A phenylalanine on a helix, with a proline just before it, marks the site addressed here on a bacterial ThuA-like domain-containing protein. The binder is a 118-residue nanobody. All structures and binding effects below are inferred by computation, and none has been measured.

Target sequence: MKIKLLLLTVVLGLNSVFANPSAKKRILVYTKNGKGYVHKNIPFSVEAWKKIGEANNLIVDVSDDPAVMNTENLAKYSCLVFSNTCNDIFDTEEQKQALVDYIHRGGAFVGVHSASDSEKDWPWYAAMVGGKFKRHPAFQPFEIKVINKNHPATSMLGETWKKEDECYYMNEFNPNNQVLLAADMRTVKDSEKEVYPGRTFGDYLPLAWCHEFEGGRVFYTALGHDSKDYVDPVFVQHLTGGLLWALGENSKESHSKKKSKK

Starting nanobody: QVQLQESGGGLVQAGGSLRLSCAASGSTSGIDVMGWYRQAPGKEREFVAAILKSGFSDYADSVKGRFTISRDNAKNTVYLQMNSLKPEDTAVYYCAVFSYVGGVKEYWGQGTQVTVSS

Here is the predicted structure of the unmutated complex.
């Protein structure tokens, strides 16, 4: 009796961040690009995130200023969304530490596309994302295999998804990631494929995944190069599902289902 | 419900120019993104250009520097100025609008033929 009540209290205590039913959850969409190419898809992605937030009763703040990465400010947010960030996106070690602390206290993270090509010299960041962008072949159509259909980010998909995109090949991929989508490499045209990734991932190269990392929930999708993706209902649903999973309202139940089957 | 009226297609010699327009009518208050797609014979429909209500635009690589998308928000009309046309630009061009009212919805025009002769 007392142990069961304690377990229920711990579960309810984990939801105490959300105990104020009148307060909307707030997310931060971060779009900073360091020196180099700045993705033209960013304004389209920002519009999509604002509409996703509106549809899901979330307040959406948008920033490309690294100064927002401080402990006091990050405490306002239930999730950080790195939408098409790239290269060096923090100015100071204190800003990096604020992200670490945010994750350690159970903050959620969503990364989109070039977010895996951010902070290339910071091993913790790559581990948190679950992979590090290495290269892609030319923008092209290819087949995506849906590895796990029992997830909010994939439940709108069939067995496969034909998509035109940059197929991202990862370095430092965490094999414990829960893979959601993978490229069917037999459909990817790339004259340098044998150099990298070679046979590292076999026929199905991970493109989207989730994991729990150092207390926080992390969802990442490598897709989304093109501005048109952010008005495609299927891609917008994919992003929405990833965000909702990361926010965690029923995430333990979904995790428990998988645990009980395995 | 959104209706789209396209105009401006036709036959033009290589190096020439055309201007497409597409006016949206009906329930237009939810239109956020307007764009152009094209489909050549035997090929899949491909993205050409899109523009936000704010004026930010993006283009397919194959048309950058030659095509310019613009919009008139008061008229709910999108334009595509096509310069330096090439035979490989020959296609049916489709206007598309995207609305987030009641979920993400797509509306498509009937298409207008553009033929570029050499």
């Amino acid at each position: 009796m007392k142990i069961k009540l304690l377990l229920l209290t711990v579960v309810l205590g984990l939801n105490s961040v959300f105990a104020n039913p009148s307060a909307k959850k707030r997310i931060l969409v971060y779009t900073k690009n360091g020196k180099g190419y700045v993705h033209k898809n960013i304004p389209f992605s920002v519009e999509a995130w604002k509409k996703i937030g509106e549809a899901n009763n979330l307040i959406v703040d948008v920033s490309d200023d690294p100064a927002v990465m401080n402990t006091e400010n990050l405490a306002k947010y239930s999730c950080l969304v790195f939408s098409n960030t790239c290269n060096d996106i923090f100015d100071t070690e204190e800003q990096k530490q604020a992200l670490v602390d945010y994750i350690h206290r159970g903050g959620a993270f969503v990364g989109v596309h070039s977010a895996s090509d951010s902070e290339k010299d910071w091993p913790w960041y790559a581990a948190m994302v679950g992979g590090k962008f290495k290269r892609h072949p030319a923008f092209q159509p290819f087949e995506i295999k849906v590895i796990n259909k029992n997830h909010p980010a994939t439940s709108m998909l069939g067995e496969t998804w034909k998509k035109e995109d940059e197929c991202y090949y990862m370095n430092e991929f965490n094999p414990n990631n829960q893979v959601l989508l993978a490229a069917d490499m037999r459909t990817v045209k790339d004259s340098e494929k044998e150099v990298y990734p070679g046979r590292t991932f076999g026929d199905y190269l991970p493109l989207a995944w989730c994991h729990e990392f150092e207390g926080g929930r992390v969802f990442y999708t490598a897709l989304g190069h093109d501005s048109k993706d952010y008005v495609d209902p299927v891609f917008v649903q994919h992003l929405t599902g990833g965000l909702l999973w990361a926010l965690g309202e029923n995430s333990k139940e979904s995790h428990s289902k998988k645990k009980s089957k395995k | 419900q959104v209706q789209l009226q396209e105009s401006g297609g036709g036959l033009v010699q290589a190096g020439g120019s055309l201007r497409l327009s597409c006016a949206a009518s009906g329930s237009t208050s939810g239109i956020d993104v307007m764009g152009w797609y094209r489909q050549a014979p035997g090929k899949e429909r491909e993205f050409v250009a899109a523009i936000l209500k704010s004026g930010f635009s993006d283009y397919a690589d194959s048309v950058k520097g030659r095509f310019t998308i613009s919009r008139d928000n008061a008229k709910n009309t999108v334009y595509l100025q096509m310069n330096s046309l090439k035979p490989e630009d020959t296609a049916v061009y489709y206007c598309a609008v995207f609305s987030y009212v009641g979920g993400v919805k797509e509306y498509w025009g009937q298409g207008t033929q553009v033929t570029v002769s050499s």

Numbering is sequential along each chain, with no antibody scheme. The binder's CDR2 loop lies over that phenylalanine, target F44, while CDR3 reaches from target K51 to target V236. Edited positions always belong to the binder. Each design is compared with the running best, initially the starting nanobody.

Problem. What follows from L to F at position 52 with E to D at position 106? Binder L52 rests on target P43 and F44, and binder E106 on target P233.

Solution. Predicted affinity falls sharply, and no reliable pose emerges. The ring may crowd the helix, or the shorter acid may miss the proline; the pairing leaves this open.

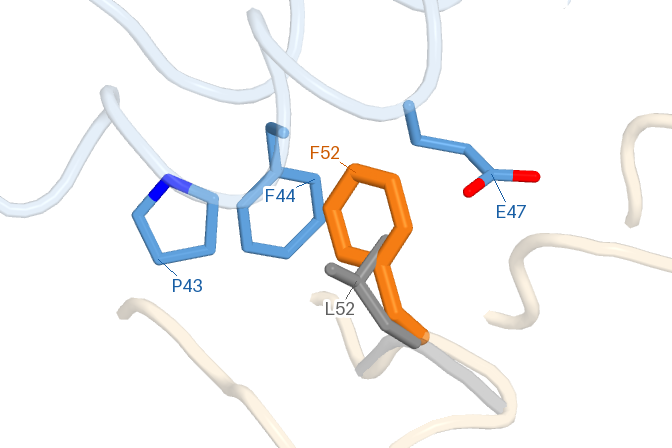
L to F at position 52, overlaid on the earlier pose near target P43, F44 and E47, with the old side chain gray, the new one orange and target residues blue. Each close-up shows one of several predicted models, with close polar atoms joined by dashes; the discussion ignores those that don't recur across predictions.

Problem. Binder D32 touches target K51 and lies near the like charge of target E47, while binder I51 grazes target F44. How do D to N at position 32 and I to G at position 51 fare?

Solution. They are computed to be strongly unfavorable, leaving the placement uncertain. Asparagine gives up a charge suited to the lysine, and glycine could loosen the base of CDR2. Either might be responsible.

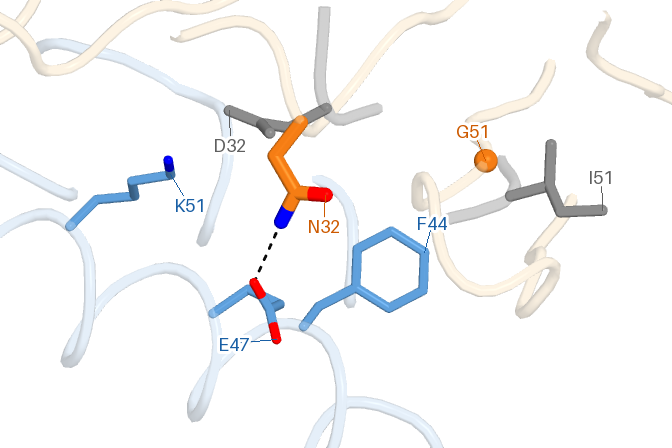
D to N at position 32 and I to G at position 51, with target F44, E47 and K51.

Problem. Binder S57 only brushes target F44. What does S to A at position 57 do?

Solution. Predicted affinity rises, and this becomes the running best. Alanine is just as marginal a contact, but binder Y100 now also meets target V231. Any benefit is probably indirect.

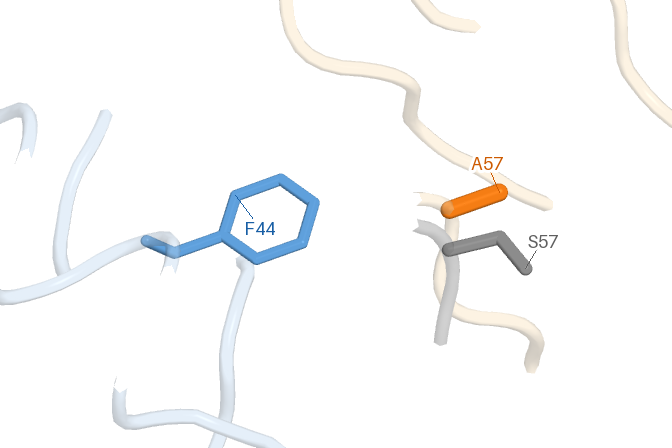
S to A at position 57 beside target F44.

Problem. Binder Y100 lies against target A48, K51 and V231 and hydrogen-bonds to the backbone of target Y230. What happens with Y to N at position 100?

Solution. This design is expected to be a much weaker binder and has no dependable pose. Asparagine can form hydrogen bonds, but probably lacks the reach and broad face to bridge these residues.

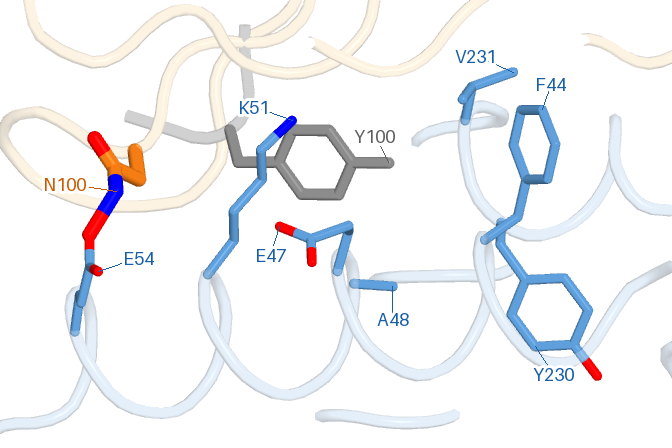
Y to N at position 100 among target F44, E47, A48, K51, E54, Y230 and V231.

Problem. Consider L to D at position 52 with F to L at position 98. Binder L52 touches target P43, F44 and E47, and binder F98 covers target V231. What results?

Solution. The pair is computed to be highly unfavorable, with no convincing complex. Aspartate would put charge on a nonpolar patch beside an acid, and leucine may cover the valine less fully. Their shares cannot be separated.

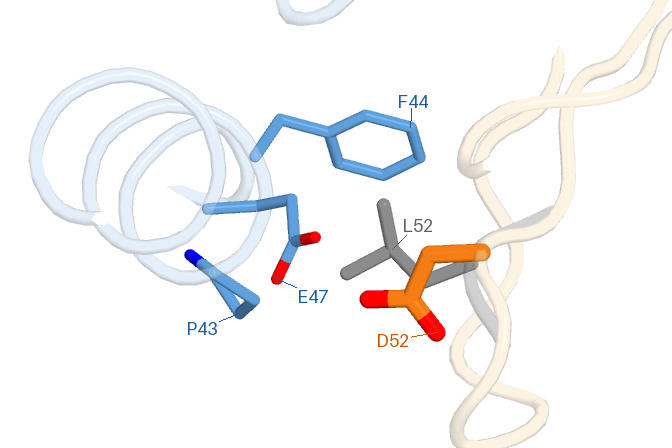
L to D at position 52, laid onto the earlier pose beside target P43, F44 and E47.

Problem. Binder F56 sits on target P43 and F44, and binder F98 on target V231. What comes of F to L at position 56 and F to L at position 98?

Solution. Predicted affinity drops steeply, and the binder cannot be placed with confidence. The edit at 98 recurs from the previous design, which makes it a suspect without isolating it.

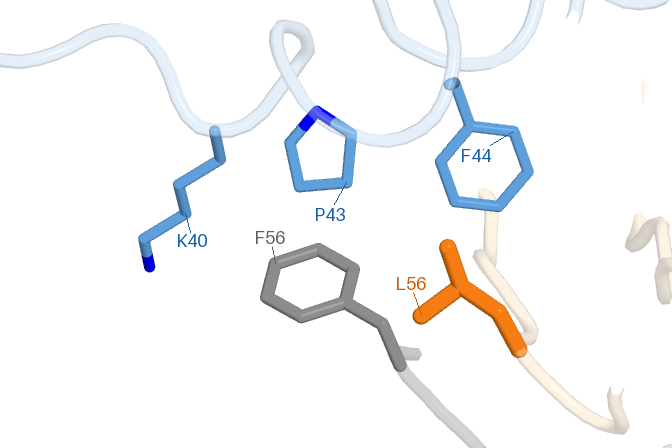
F to L at position 56 near target K40, P43 and F44.

Problem. What about F to I at position 56 alone, replacing the ring on target P43 and F44?

Solution. Predicted affinity is essentially unchanged, so the running best stays. Isoleucine keeps only the P43 contact. Binder D58 gains a salt bridge with target K40, while binder Y100 loses target V231. The ring at 56 appears dispensable.

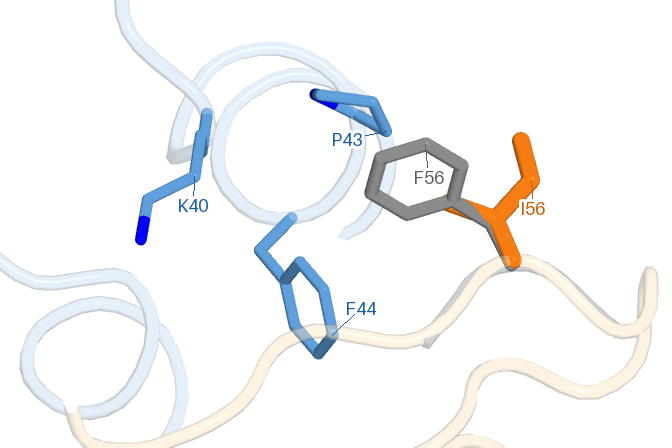
F to I at position 56 with target K40, P43 and F44.

Problem. Binder A50 nestles against target F44. What is the effect of A to R at position 50?

Solution. The design is expected to be a weaker binder. Arginine keeps F44, reaches target K228 and hydrogen-bonds to target S227, but binder F47 loses K228 and binder Y100 loses target V231. The long cation may displace its neighbors and sit poorly beside a lysine.

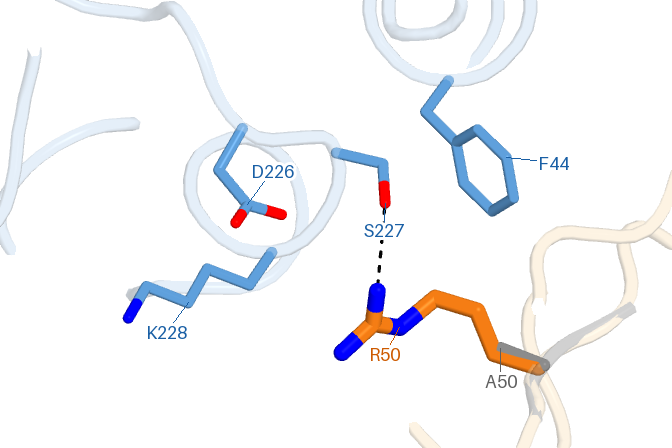
A to R at position 50, with the old binder laid onto the new pose, near target F44, D226, S227 and K228.

Problem. Binder V33 touches target V231, and binder V104 touches target V231, P233 and V236. How do V to L at position 33 and V to I at position 104 perform?

Solution. A large fall in predicted affinity follows, with no trustworthy pose. Each edit adds a carbon around V231, so overcrowding by one or both is plausible.

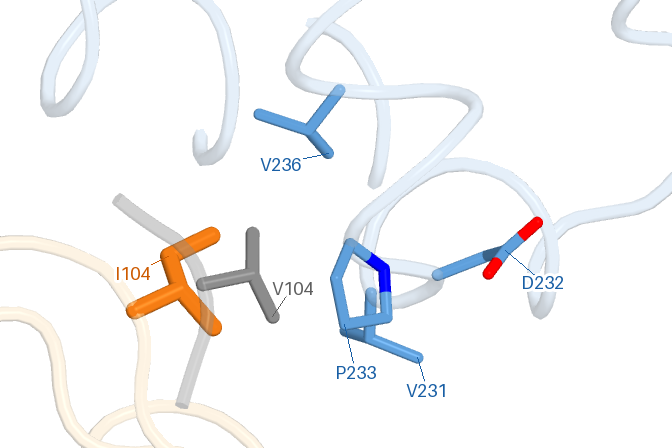
V to I at position 104, overlaid on the earlier pose by target V231, D232, P233 and V236.

Problem. Binder F56 touches target P43 and F44, whereas binder V101 has no lasting target contact. What do F to D at position 56 and V to R at position 101 bring?

Solution. Together they are computed to be favorable, and both enter the running best. Aspartate touches only P43, arginine finds no steady partner, and binder Y100 loses target V231. The contacts do not explain the gain, and neither edit can claim it alone.

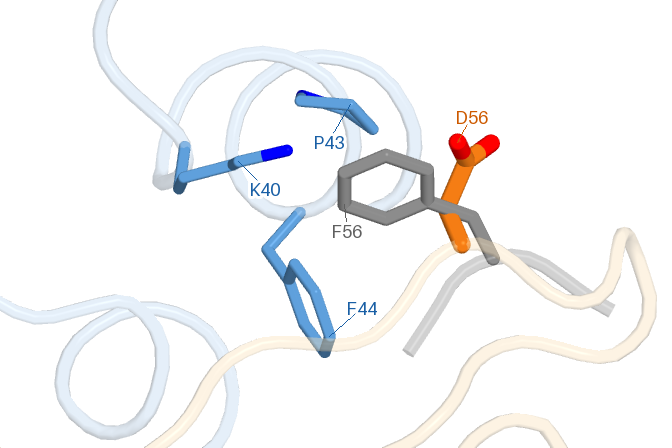
F to D at position 56 beside target K40, P43 and F44.

Problem. Binder Y100 now leans on target A48 and K51 and still bonds to the target Y230 backbone. What does Y to S at position 100 do?

Solution. Predicted affinity plunges, and no pose is well supported. Serine retains a hydroxyl, but presumably cannot deliver it to the backbone or fill the ring's space.

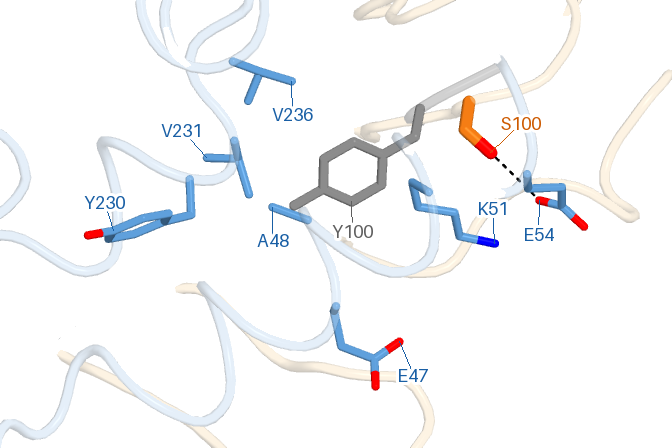
Y to S at position 100 amid target E47, A48, K51, E54, Y230, V231 and V236.

Problem. Binder A57 skims target K40 and F44, and binder K105 has no steady contact. What follows from A to S at position 57 with K to T at position 105?

Solution. This is expected to be a stronger binder and becomes the running best. Serine grazes F44, and threonine makes no lasting contact. Alanine was preferred at 57 earlier, so the edit at 105 may be helping, but it is never tested alone and the contacts offer no explanation.

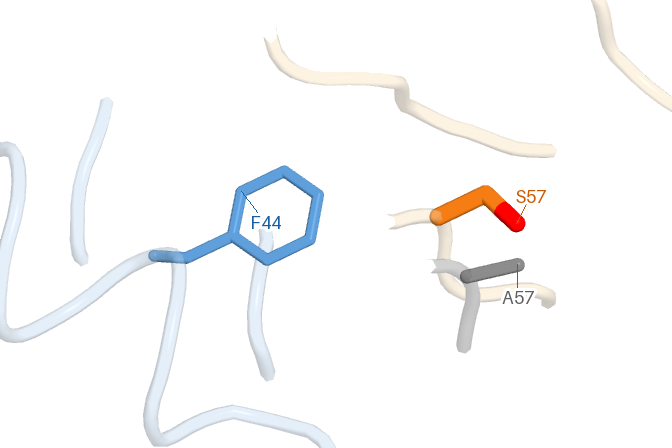
A to S at position 57 next to target F44.

Problem. Binder D32, still near target E47, now forms a salt bridge with target K51. Binder V104 touches target V231, P233 and V236. What comes of D to L at position 32 and V to A at position 104?

Solution. The combination is computed to be very unfavorable. Leucine rests on E47 without the salt bridge, and alanine retains only P233. Binder Y100 also loses target A48 and its backbone hydrogen bond, suggesting that one or both original residues help hold it in place.

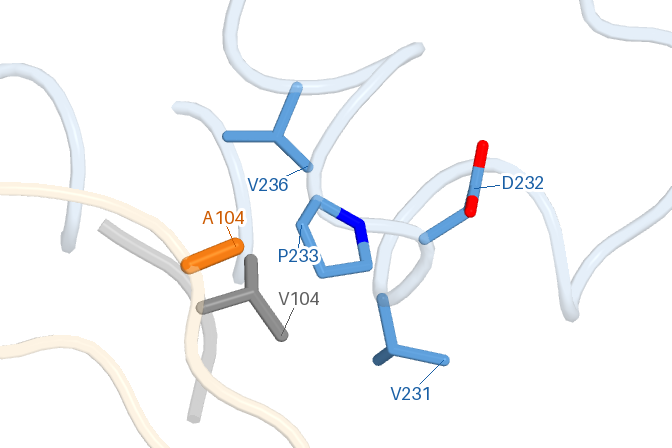
V to A at position 104 facing target V231, D232, P233 and V236.

Problem. Binder L52 contacts target P43, F44 and E47. Binder Y100 contacts target E47, A48, K51 and the Y230 backbone. How do L to R at position 52 and Y to G at position 100 fare?

Solution. Predicted affinity falls greatly. The binder adopts a different pose, in which neither new residue holds a target contact. Two likely anchors have gone at once.

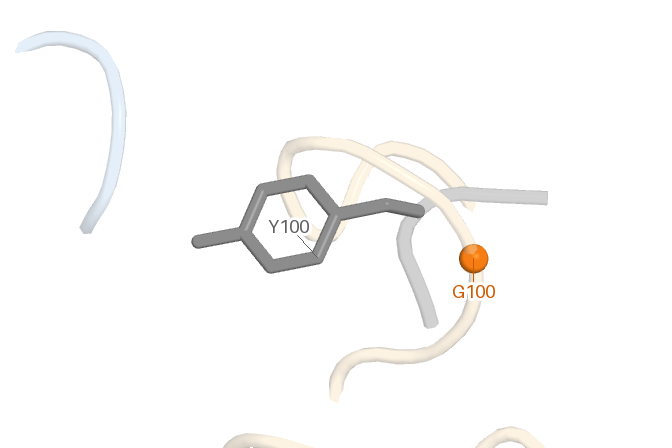
Y to G at position 100, with the old binder laid onto the new pose and no target residue near enough to draw.

Problem. What happens with L to Y at position 52 alone, where leucine touches target P43, F44 and E47?

Solution. A far weaker binder is expected, with no credible pose. This isolates position 52, and suggests that a compact nonpolar side chain fits the helix where a large ring does not.

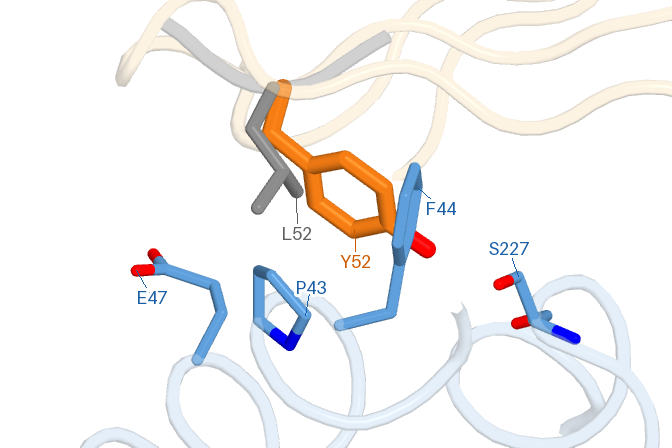
L to Y at position 52, laid onto the earlier pose near target P43, F44, E47 and S227.

Problem. Binder S57 grazes target F44, and binder Y100 spans target E47, A48, K51 and the Y230 backbone. What results from S to I at position 57 with Y to W at position 100?

Solution. The edits are computed to be strongly unfavorable. Isoleucine stays marginal. Tryptophan touches target K51 and V236 but lacks the other tyrosine contacts, including the hydrogen bond, and binder V33 loses target F44. The larger ring is the likelier cause, though it is not isolated.

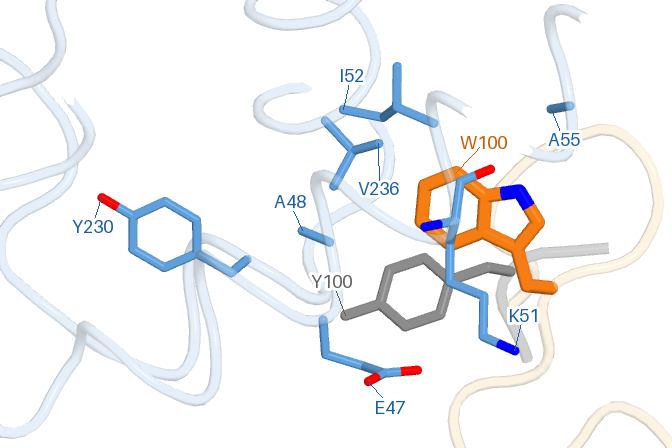
Y to W at position 100 with target E47, A48, K51, I52, A55, Y230 and V236.

Problem. Binder S57 makes only glancing contact with target F44. What does S to R at position 57 do?

Solution. Predicted affinity holds about level, and the running best stays. Arginine also just brushes F44, suggesting that there is room here but little to grip.

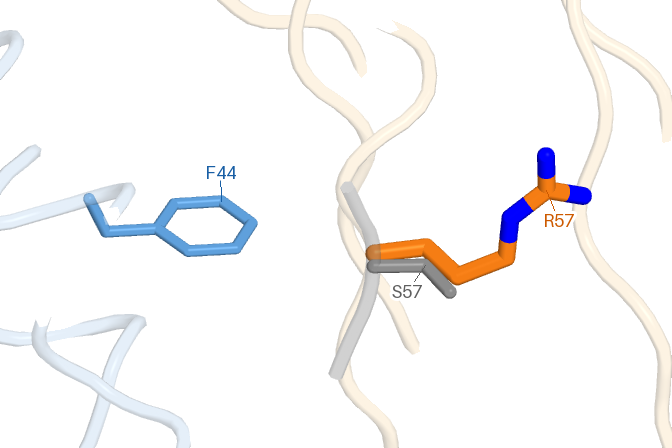
S to R at position 57 beside target F44.

The best design overall carries F to D at position 56, V to R at position 101 and K to T at position 105, with serine restored at 57. Its modelled interface is confident, and it is expected to be a much stronger binder than the start.

Final nanobody: QVQLQESGGGLVQAGGSLRLSCAASGSTSGIDVMGWYRQAPGKEREFVAAILKSGDSDYADSVKGRFTISRDNAKNTVYLQMNSLKPEDTAVYYCAVFSYRGGVTEYWGQGTQVTVSS

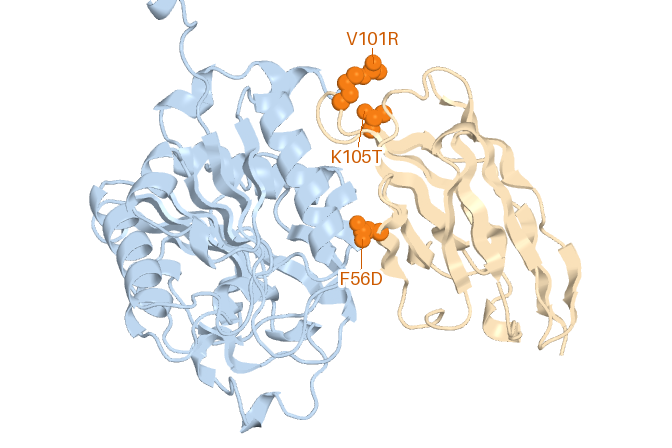
The final complex, with the target pale blue, the binder pale orange and side chains that differ from the start as orange spheres.

The predictions favor a binder that fits two nonpolar patches closely. Around target P43 and F44, they favor leucine at binder position 52 and alanine at 50, with binder D58 hydrogen-bonding to target S227. On target V231, P233 and V236, they favor keeping binder V33, F98 and V104, although these are edited only in pairs. Between the patches, tyrosine at 100 supplies both a ring against the helix and a hydrogen bond to the target Y230 backbone. Aspartate at 32 pairs with target K51, again with support only from paired edits.

Binder positions 56 and 57 appear permissive, and the favored edits at 101 and 105 lie away from steady target contact. The predictions argue against replacing binder Y100, putting a ring or probably a charge at 52, introducing arginine at 50, or resizing the side chains around target V231.